# Mutating a nanobody against 4-carboxymuconolactone decarboxylase

The target is 4-carboxymuconolactone decarboxylase from Actinomycetes, possibly a single domain of it, and the binder is a 122-residue nanobody.

Target sequence: MSDKRSRGLDMMRKVYGWEFKDGPGDFFAATVDHLFADIWSRPGLSLRDRRLLLLGALAAQGLDDVADIQVQAALRNEELTGEELKEAALFLTHYVGWPLGTKFNMTVEKRVGEHEKSGS

Starting nanobody: QVQLQESGGGLVQAGGSLRLSCAASGSGFSFYRMGWYRQAPGKEREFVATIIVTGSTDYADSVKGRFTISRDNAKNTVYLQMNSLKPEDTAVYYCAVSAFDPAAIGSLEKYWGQGTQVTVSS

Here is the predicted structure of the unmutated complex.
Amino acid sequence: MSDKRSRGLDMMRKVYGWEFKDGPGDFFAATVDHLFADIWSRPGLSLRDRRLLLLGALAAQGLDDVADIQVQAALRNEELTGEELKEAALFLTHYVGWPLGTKFNMTVEKRVGEHEKSGS
Amino acid sequence: QVQLQESGGGLVQAGGSLRLSCAASGSGFSFYRMGWYRQAPGKEREFVATIIVTGSTDYADSVKGRFTISRDNAKNTVYLQMNSLKPEDTAVYYCAVSAFDPAAIGSLEKYWGQGTQVTVSS
């Protein structure tokens, strides 16, 4: 395994919170070796900053299944508090519209509620 | 693309135990959620148990305390330990997995196994 591949897989672990296996193919390489090893790893924005940008993109496209994974990762990694995620949902609703914003907010409320119960 | 290999079904007497296995392959990344559903003759498919890649589990009320779901992330394999089996547990059990692509801003893709028969005689 190359050093770049290893750094990409390690960044994916940091972003999502579980171990990813190495794999073959050009799409896998573009994902791991470039998106995660290079782009996610750039110093100009924190992981938290990039997560918030990604949550906005996901909310705007109605991609609730993936947003759910990102919200859980943000809570598990202690990047964002439940309060901050609720603020993000309220803010994004006024730019993506109420149908999409409501769907994202439902995901946030569900996972924050579950997180607060297990943490208390 | 994604291939699911289920095993462990069979005939067992009431009060007995079975262990189902489902090995997933063919995704370049993680299987985020793995789980089991079942379908008895003349009934709709129902949820049994699920486990996500980080270990959190969920169970249908009808199986809590009797069934235990687990997974081996290194092997991409999910297991269902079924204890204290009852005739009402008789069904075809289906493995279900959700493939996750960390680059994609798309939905999770759900894949189903072909099913394995579990028959509990009284």

The site combines target loop residues, including W18, F20 and K21, with a helical surface that includes M12, Y16, L58, I69 and R76. Numbering is sequential along each chain, with no antibody scheme applied.

All structures and binding changes here are computed from modelled interfaces, not measured. Each step mutates the baseline, the best design so far, and only a better-ranking variant replaces it.

## Step 1: A104→V

A104→V in CDR3 leaves the ranking about the same. Neither alanine nor valine holds a steady contact with the target, so the extra nonpolar bulk apparently has nothing to bury against. Alanine stays.

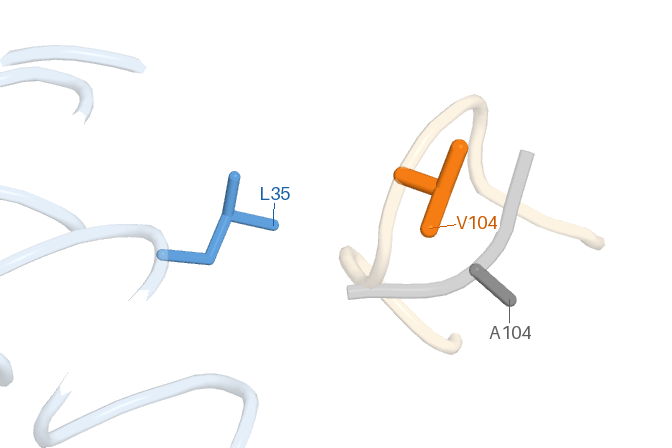
A104→V near target L35, with the old binder overlaid on the new pose, the old side chain gray, the new one orange and the target blue. Each close-up shows one of several predicted models, with close polar atoms joined by dashes; only those that persist from model to model count as bonds in the text.

## Step 2: P102→I

The calculation disfavors P102→I. This CDR3 proline packs against target M12, Y16, F20 and F36, and its backbone hydrogen-bonds to Y16. Isoleucine keeps M12 and F20 and reaches target F28, but loses Y16 and F36. Proline's ring restricts the backbone, which may help shape the loop for this hydrophobic patch.

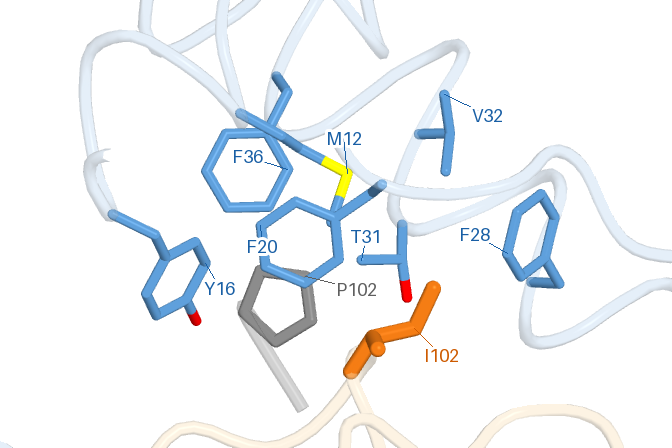
P102→I among target M12, Y16, F20, F28 and F36.

## Step 3: V53→I

V53→I in CDR2 is predicted to strengthen binding. Both residues lie against target W18. Isoleucine keeps valine's branch at the beta carbon and adds a carbon, plausibly covering the indole ring more fully. I53 joins the baseline.

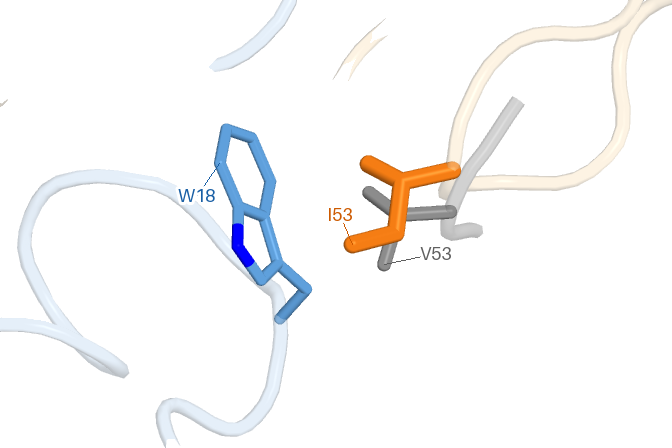
V53→I beside target W18.

## Step 4: T54→S and F100→Y

Together, T54→S and F100→Y rank far worse. In CDR2, threonine packs against and hydrogen-bonds to target R76, whereas serine bonds to target Q72. In CDR3, tyrosine gains a hydrogen bond to target Y16 and contact with V66, but gives up phenylalanine's contact with W18. The lost packing may outweigh the new polar bonds, though neither mutation can be blamed alone.

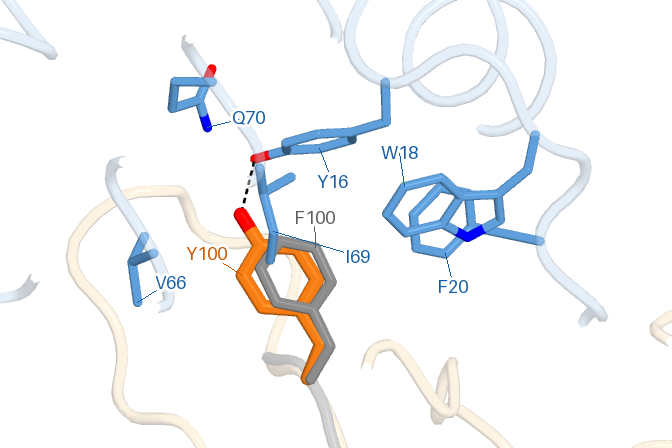
F100→Y with target Y16, W18, F20, V66 and I69.

## Step 5: S30→D

S30→D is predicted to weaken binding. The CDR1 serine rests on target W18 and hydrogen-bonds to it. Aspartate trades both for a salt bridge with target K21, while binder framework residue A74 loses its backbone hydrogen bond to that lysine. The charge pair seems a poor exchange.

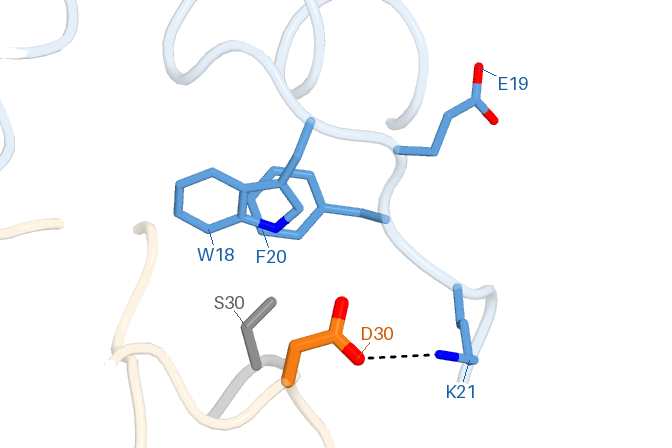
S30→D near target W18 and K21.

## Step 6: I105→L

With I105→L in CDR3, the design ranks better. In the baseline, isoleucine contacts target L58. Leucine, branching farther from the backbone, reaches both target L54 and L58, and its backbone hydrogen-bonds to target Q70. That fit presumably outweighs losing the bond between binder Y32 and target Q72. L105 is carried forward.

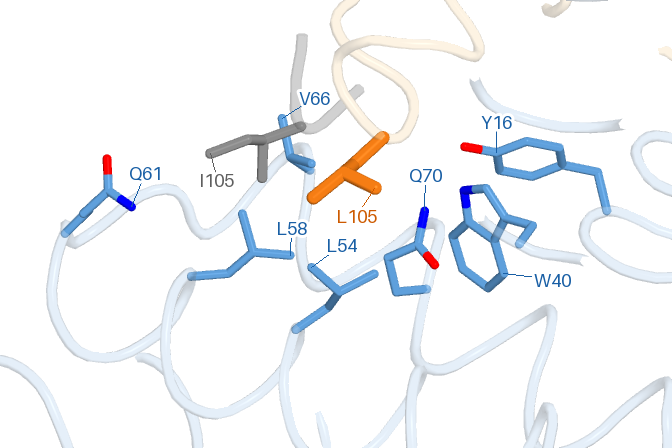
I105→L with target L54, L58 and Q70.

## Step 7: P102→I

On the updated baseline, P102→I is again disfavored. Isoleucine now reaches target T31 as well as F28, but still loses F36 and both the packing and the hydrogen bond with Y16. Touching different hydrophobic surface does not appear to replace what proline offers.

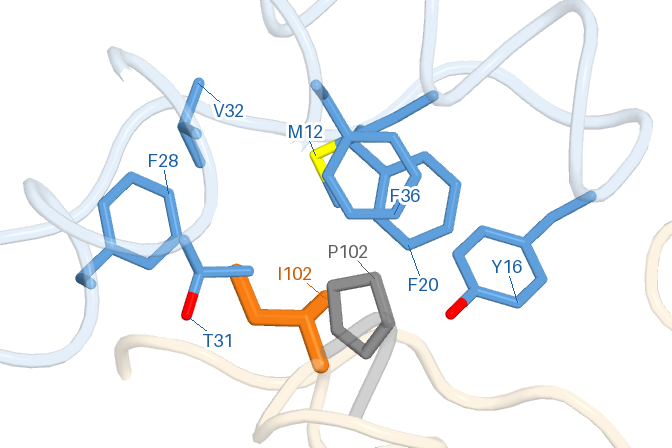
P102→I near target Y16, F28, T31 and F36.

## Step 8: Y32→E and F100→E

Combining Y32→E in CDR1 with F100→E is predicted to destabilize the complex severely. Both original rings pack on target W18 and I69, and binder F100 also meets target Y16 and F20. The variant cannot be placed reliably, so its contacts are unknown. Burying carboxylates against nonpolar surface is costly and is a likely cause, but the individual effects cannot be separated.

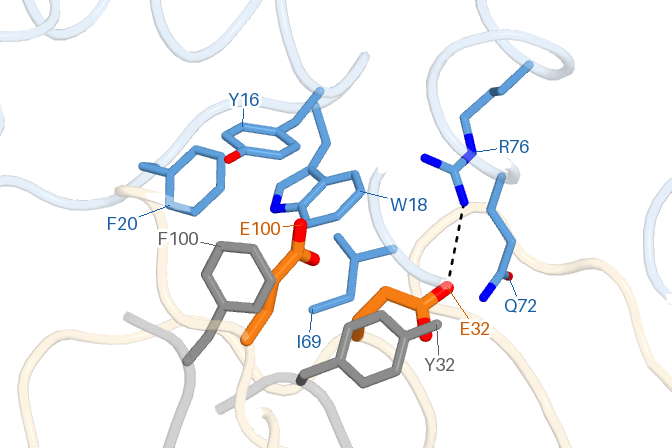
Y32→E and F100→E with target Y16, W18, F20 and I69.

## Step 9: Y32→L

Y32→L ranks far below the baseline. Leucine keeps target I69 and touches D65, but leaves W18. Binder F100 also loses target I69, and a new salt bridge from binder R33 to target D65 does not rescue the design. Nonpolar character alone looks insufficient, perhaps because spanning W18 and I69 takes a flat ring.

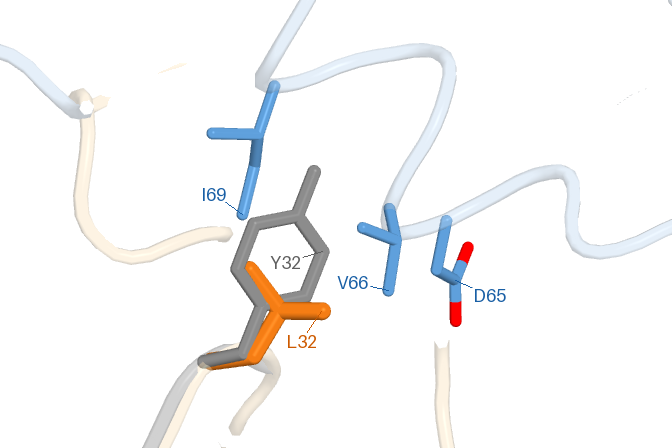
Y32→L near target D65, V66 and I69, with the old binder overlaid on the new pose.

## Step 10: I53→T

The calculation strongly disfavors I53→T. Threonine still touches target W18, but it is smaller and brings a hydroxyl to a hydrophobic contact, which probably costs burial. Farther away, binder L105 loses its contacts with target L54 and Q70.

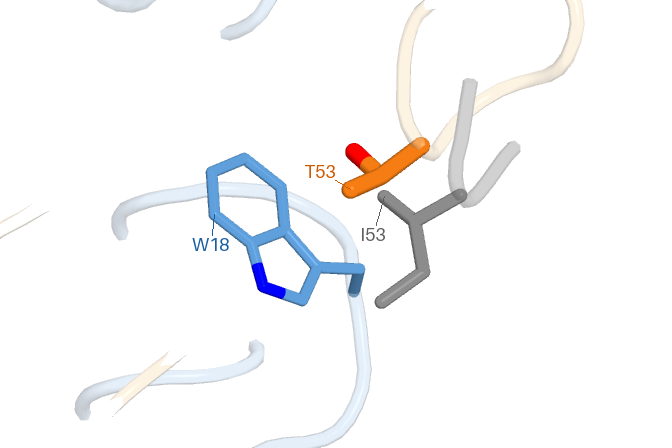
I53→T against target W18.

## Step 11: S30→F

S30→F is predicted to weaken binding greatly. Phenylalanine settles on target F20 and abandons serine's packing and hydrogen bond with W18, while binder F100 loses its own F20 contact. Aspartate also gave up W18, suggesting that this position suits a small polar residue able to bond there.

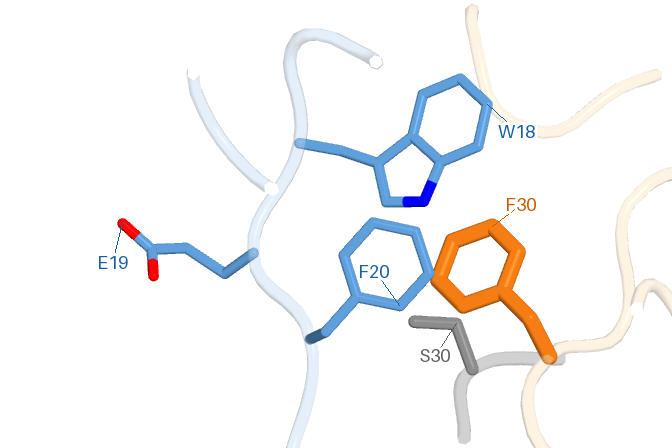
S30→F near target W18 and F20.

## Step 12: I53→L

Despite its conservative look, I53→L ranks far worse. Leucine still packs on target W18, and the contacts do not explain the drop. Taken with valine and threonine, the result suggests a need for both nonpolar character and beta branching, with isoleucine filling the space best.

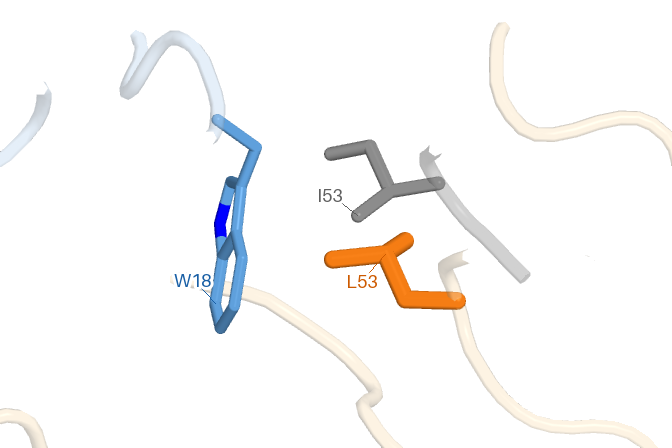
I53→L beside target W18.

## Step 13: Y32→H

Y32→H is predicted to destabilize the complex. Histidine preserves the packing on target W18 and I69, although binder S30 loses its hydrogen bond to W18. The penalty is milder than with leucine, consistent with a ring being useful here and tyrosine's larger one fitting better.

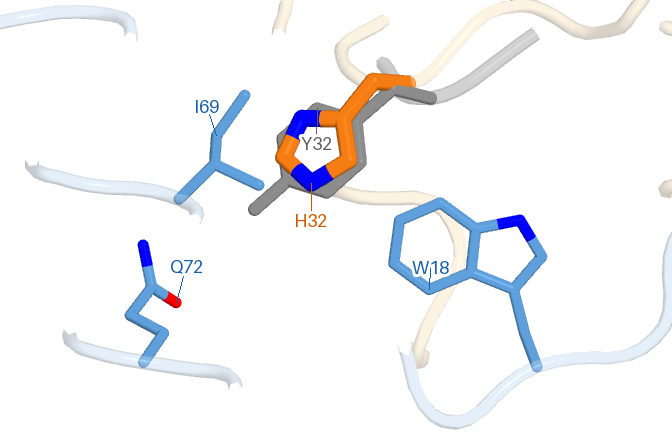
Y32→H with target W18, I69 and Q72.

## Step 14: T54→I and P102→S

The pair T54→I and P102→S ranks worse. Threonine only grazes target W18 and R76 in this baseline, and isoleucine is similarly loose near G17, Q72 and R76. Serine retains only target F20 from proline's patch, and the binder shifts. Lost CDR3 packing is a plausible cause, though the mutations are tested together.

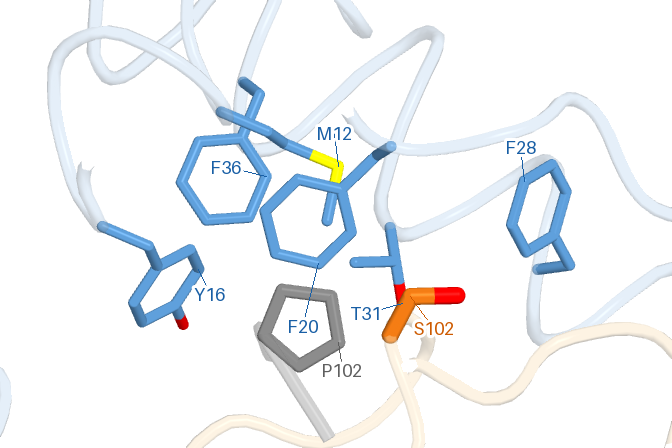
P102→S among target M12, Y16, F20 and F36.

## Step 15: T54→I and A103→G

T54→I with A103→G is favored by the calculation. Isoleucine now packs against target W18 and R76, where threonine makes only glancing contact. In CDR3, alanine skims target T31, L35 and F36, and glycine only T31. Binder P102 gains target T31, binder S27 reaches target P24, and binder Y32 regains its bond to target Q72.

Glycine may let the loop settle while isoleucine adds buried surface, but neither is tested alone. Binder F29 loses target M12, F28 and T31, as it does in several poorer variants, so those contacts seem dispensable. Both mutations enter the baseline.

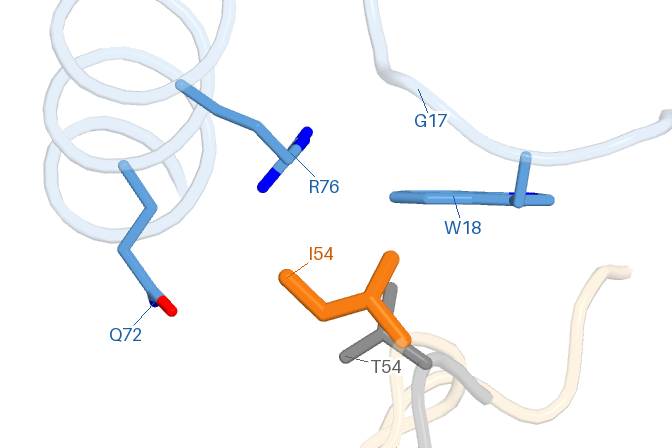
T54→I with target G17, W18, Q72 and R76.

## Step 16: P102→F and L108→M

A large loss in predicted binding follows P102→F with L108→M, both in CDR3. Phenylalanine adds target Y16 and F28 to proline's M12, F20 and T31. Methionine keeps target D65 but drops leucine's contact with I69. Either lost loop rigidity or lost I69 packing could be responsible, and the ring's wider reach does not compensate.

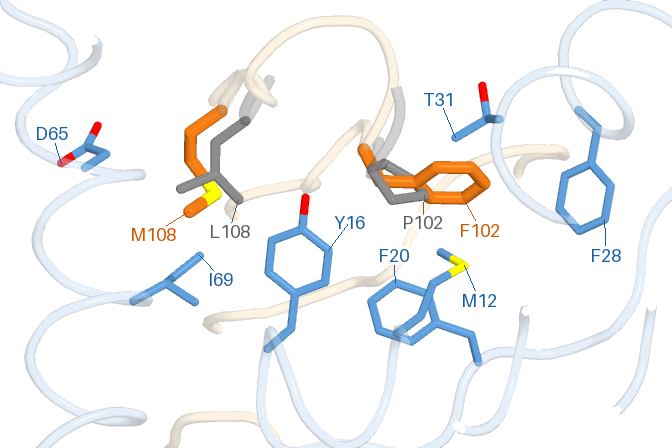
P102→F and L108→M with target M12, Y16, F20, F28, D65 and I69.

## Step 17: S27→D

S27→D makes no clear difference to predicted binding. Both serine and aspartate touch target P24 from CDR1, and the added charge forms no salt bridge. Serine stays.

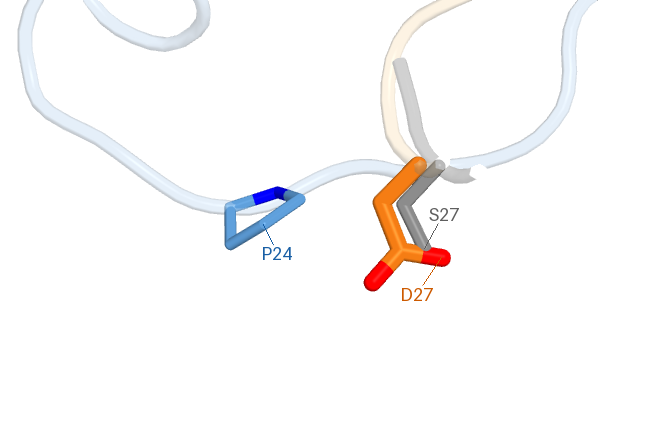
S27→D next to target P24.

## What this target wants from a binder

The best design carries V53→I, T54→I, A103→G and I105→L. It ranks far better than the start, and its interface is predicted with confidence.

Final nanobody: QVQLQESGGGLVQAGGSLRLSCAASGSGFSFYRMGWYRQAPGKEREFVATIIIIGSTDYADSVKGRFTISRDNAKNTVYLQMNSLKPEDTAVYYCAVSAFDPGALGSLEKYWGQGTQVTVSS

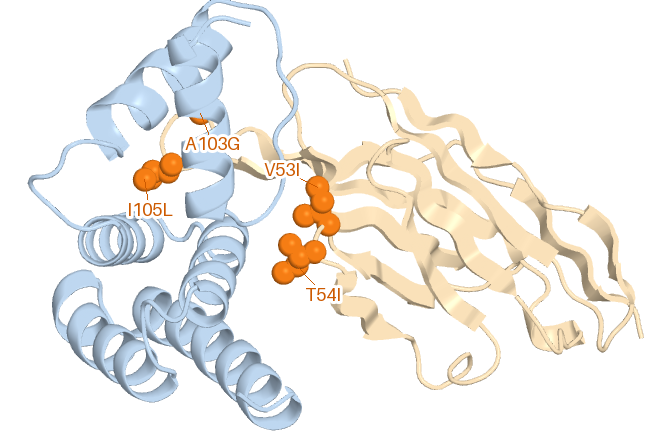
The final complex, with the target pale blue, the binder pale orange and side chains that differ from the start as orange spheres.

The predictions favor surrounding target W18 with closely fitting side chains: a small hydrogen-bonding serine at binder position 30, aromatic rings at 32 and 100, and isoleucine at 53. Isoleucine at 54 also reaches W18, though it is favored only in combination with glycine at 103. The evidence for F100 likewise comes from paired mutations.

Along CDR3, the calculation prefers proline at 102 against target M12, F20 and T31, and leucine at 105 against target L54, A57, L58 and L63. Binder L108 covers target D65 and I69. Binder positions 27 and 104 tolerate the substitutions tried without benefit.

The changes to avoid, by these predictions, are trading W18 contacts for salt bridges or other packing, putting acidic residues in place of the aromatic pair, and replacing P102. Even similar-looking swaps need care: leucine beats isoleucine at binder position 105, yet ranks far below it at 53.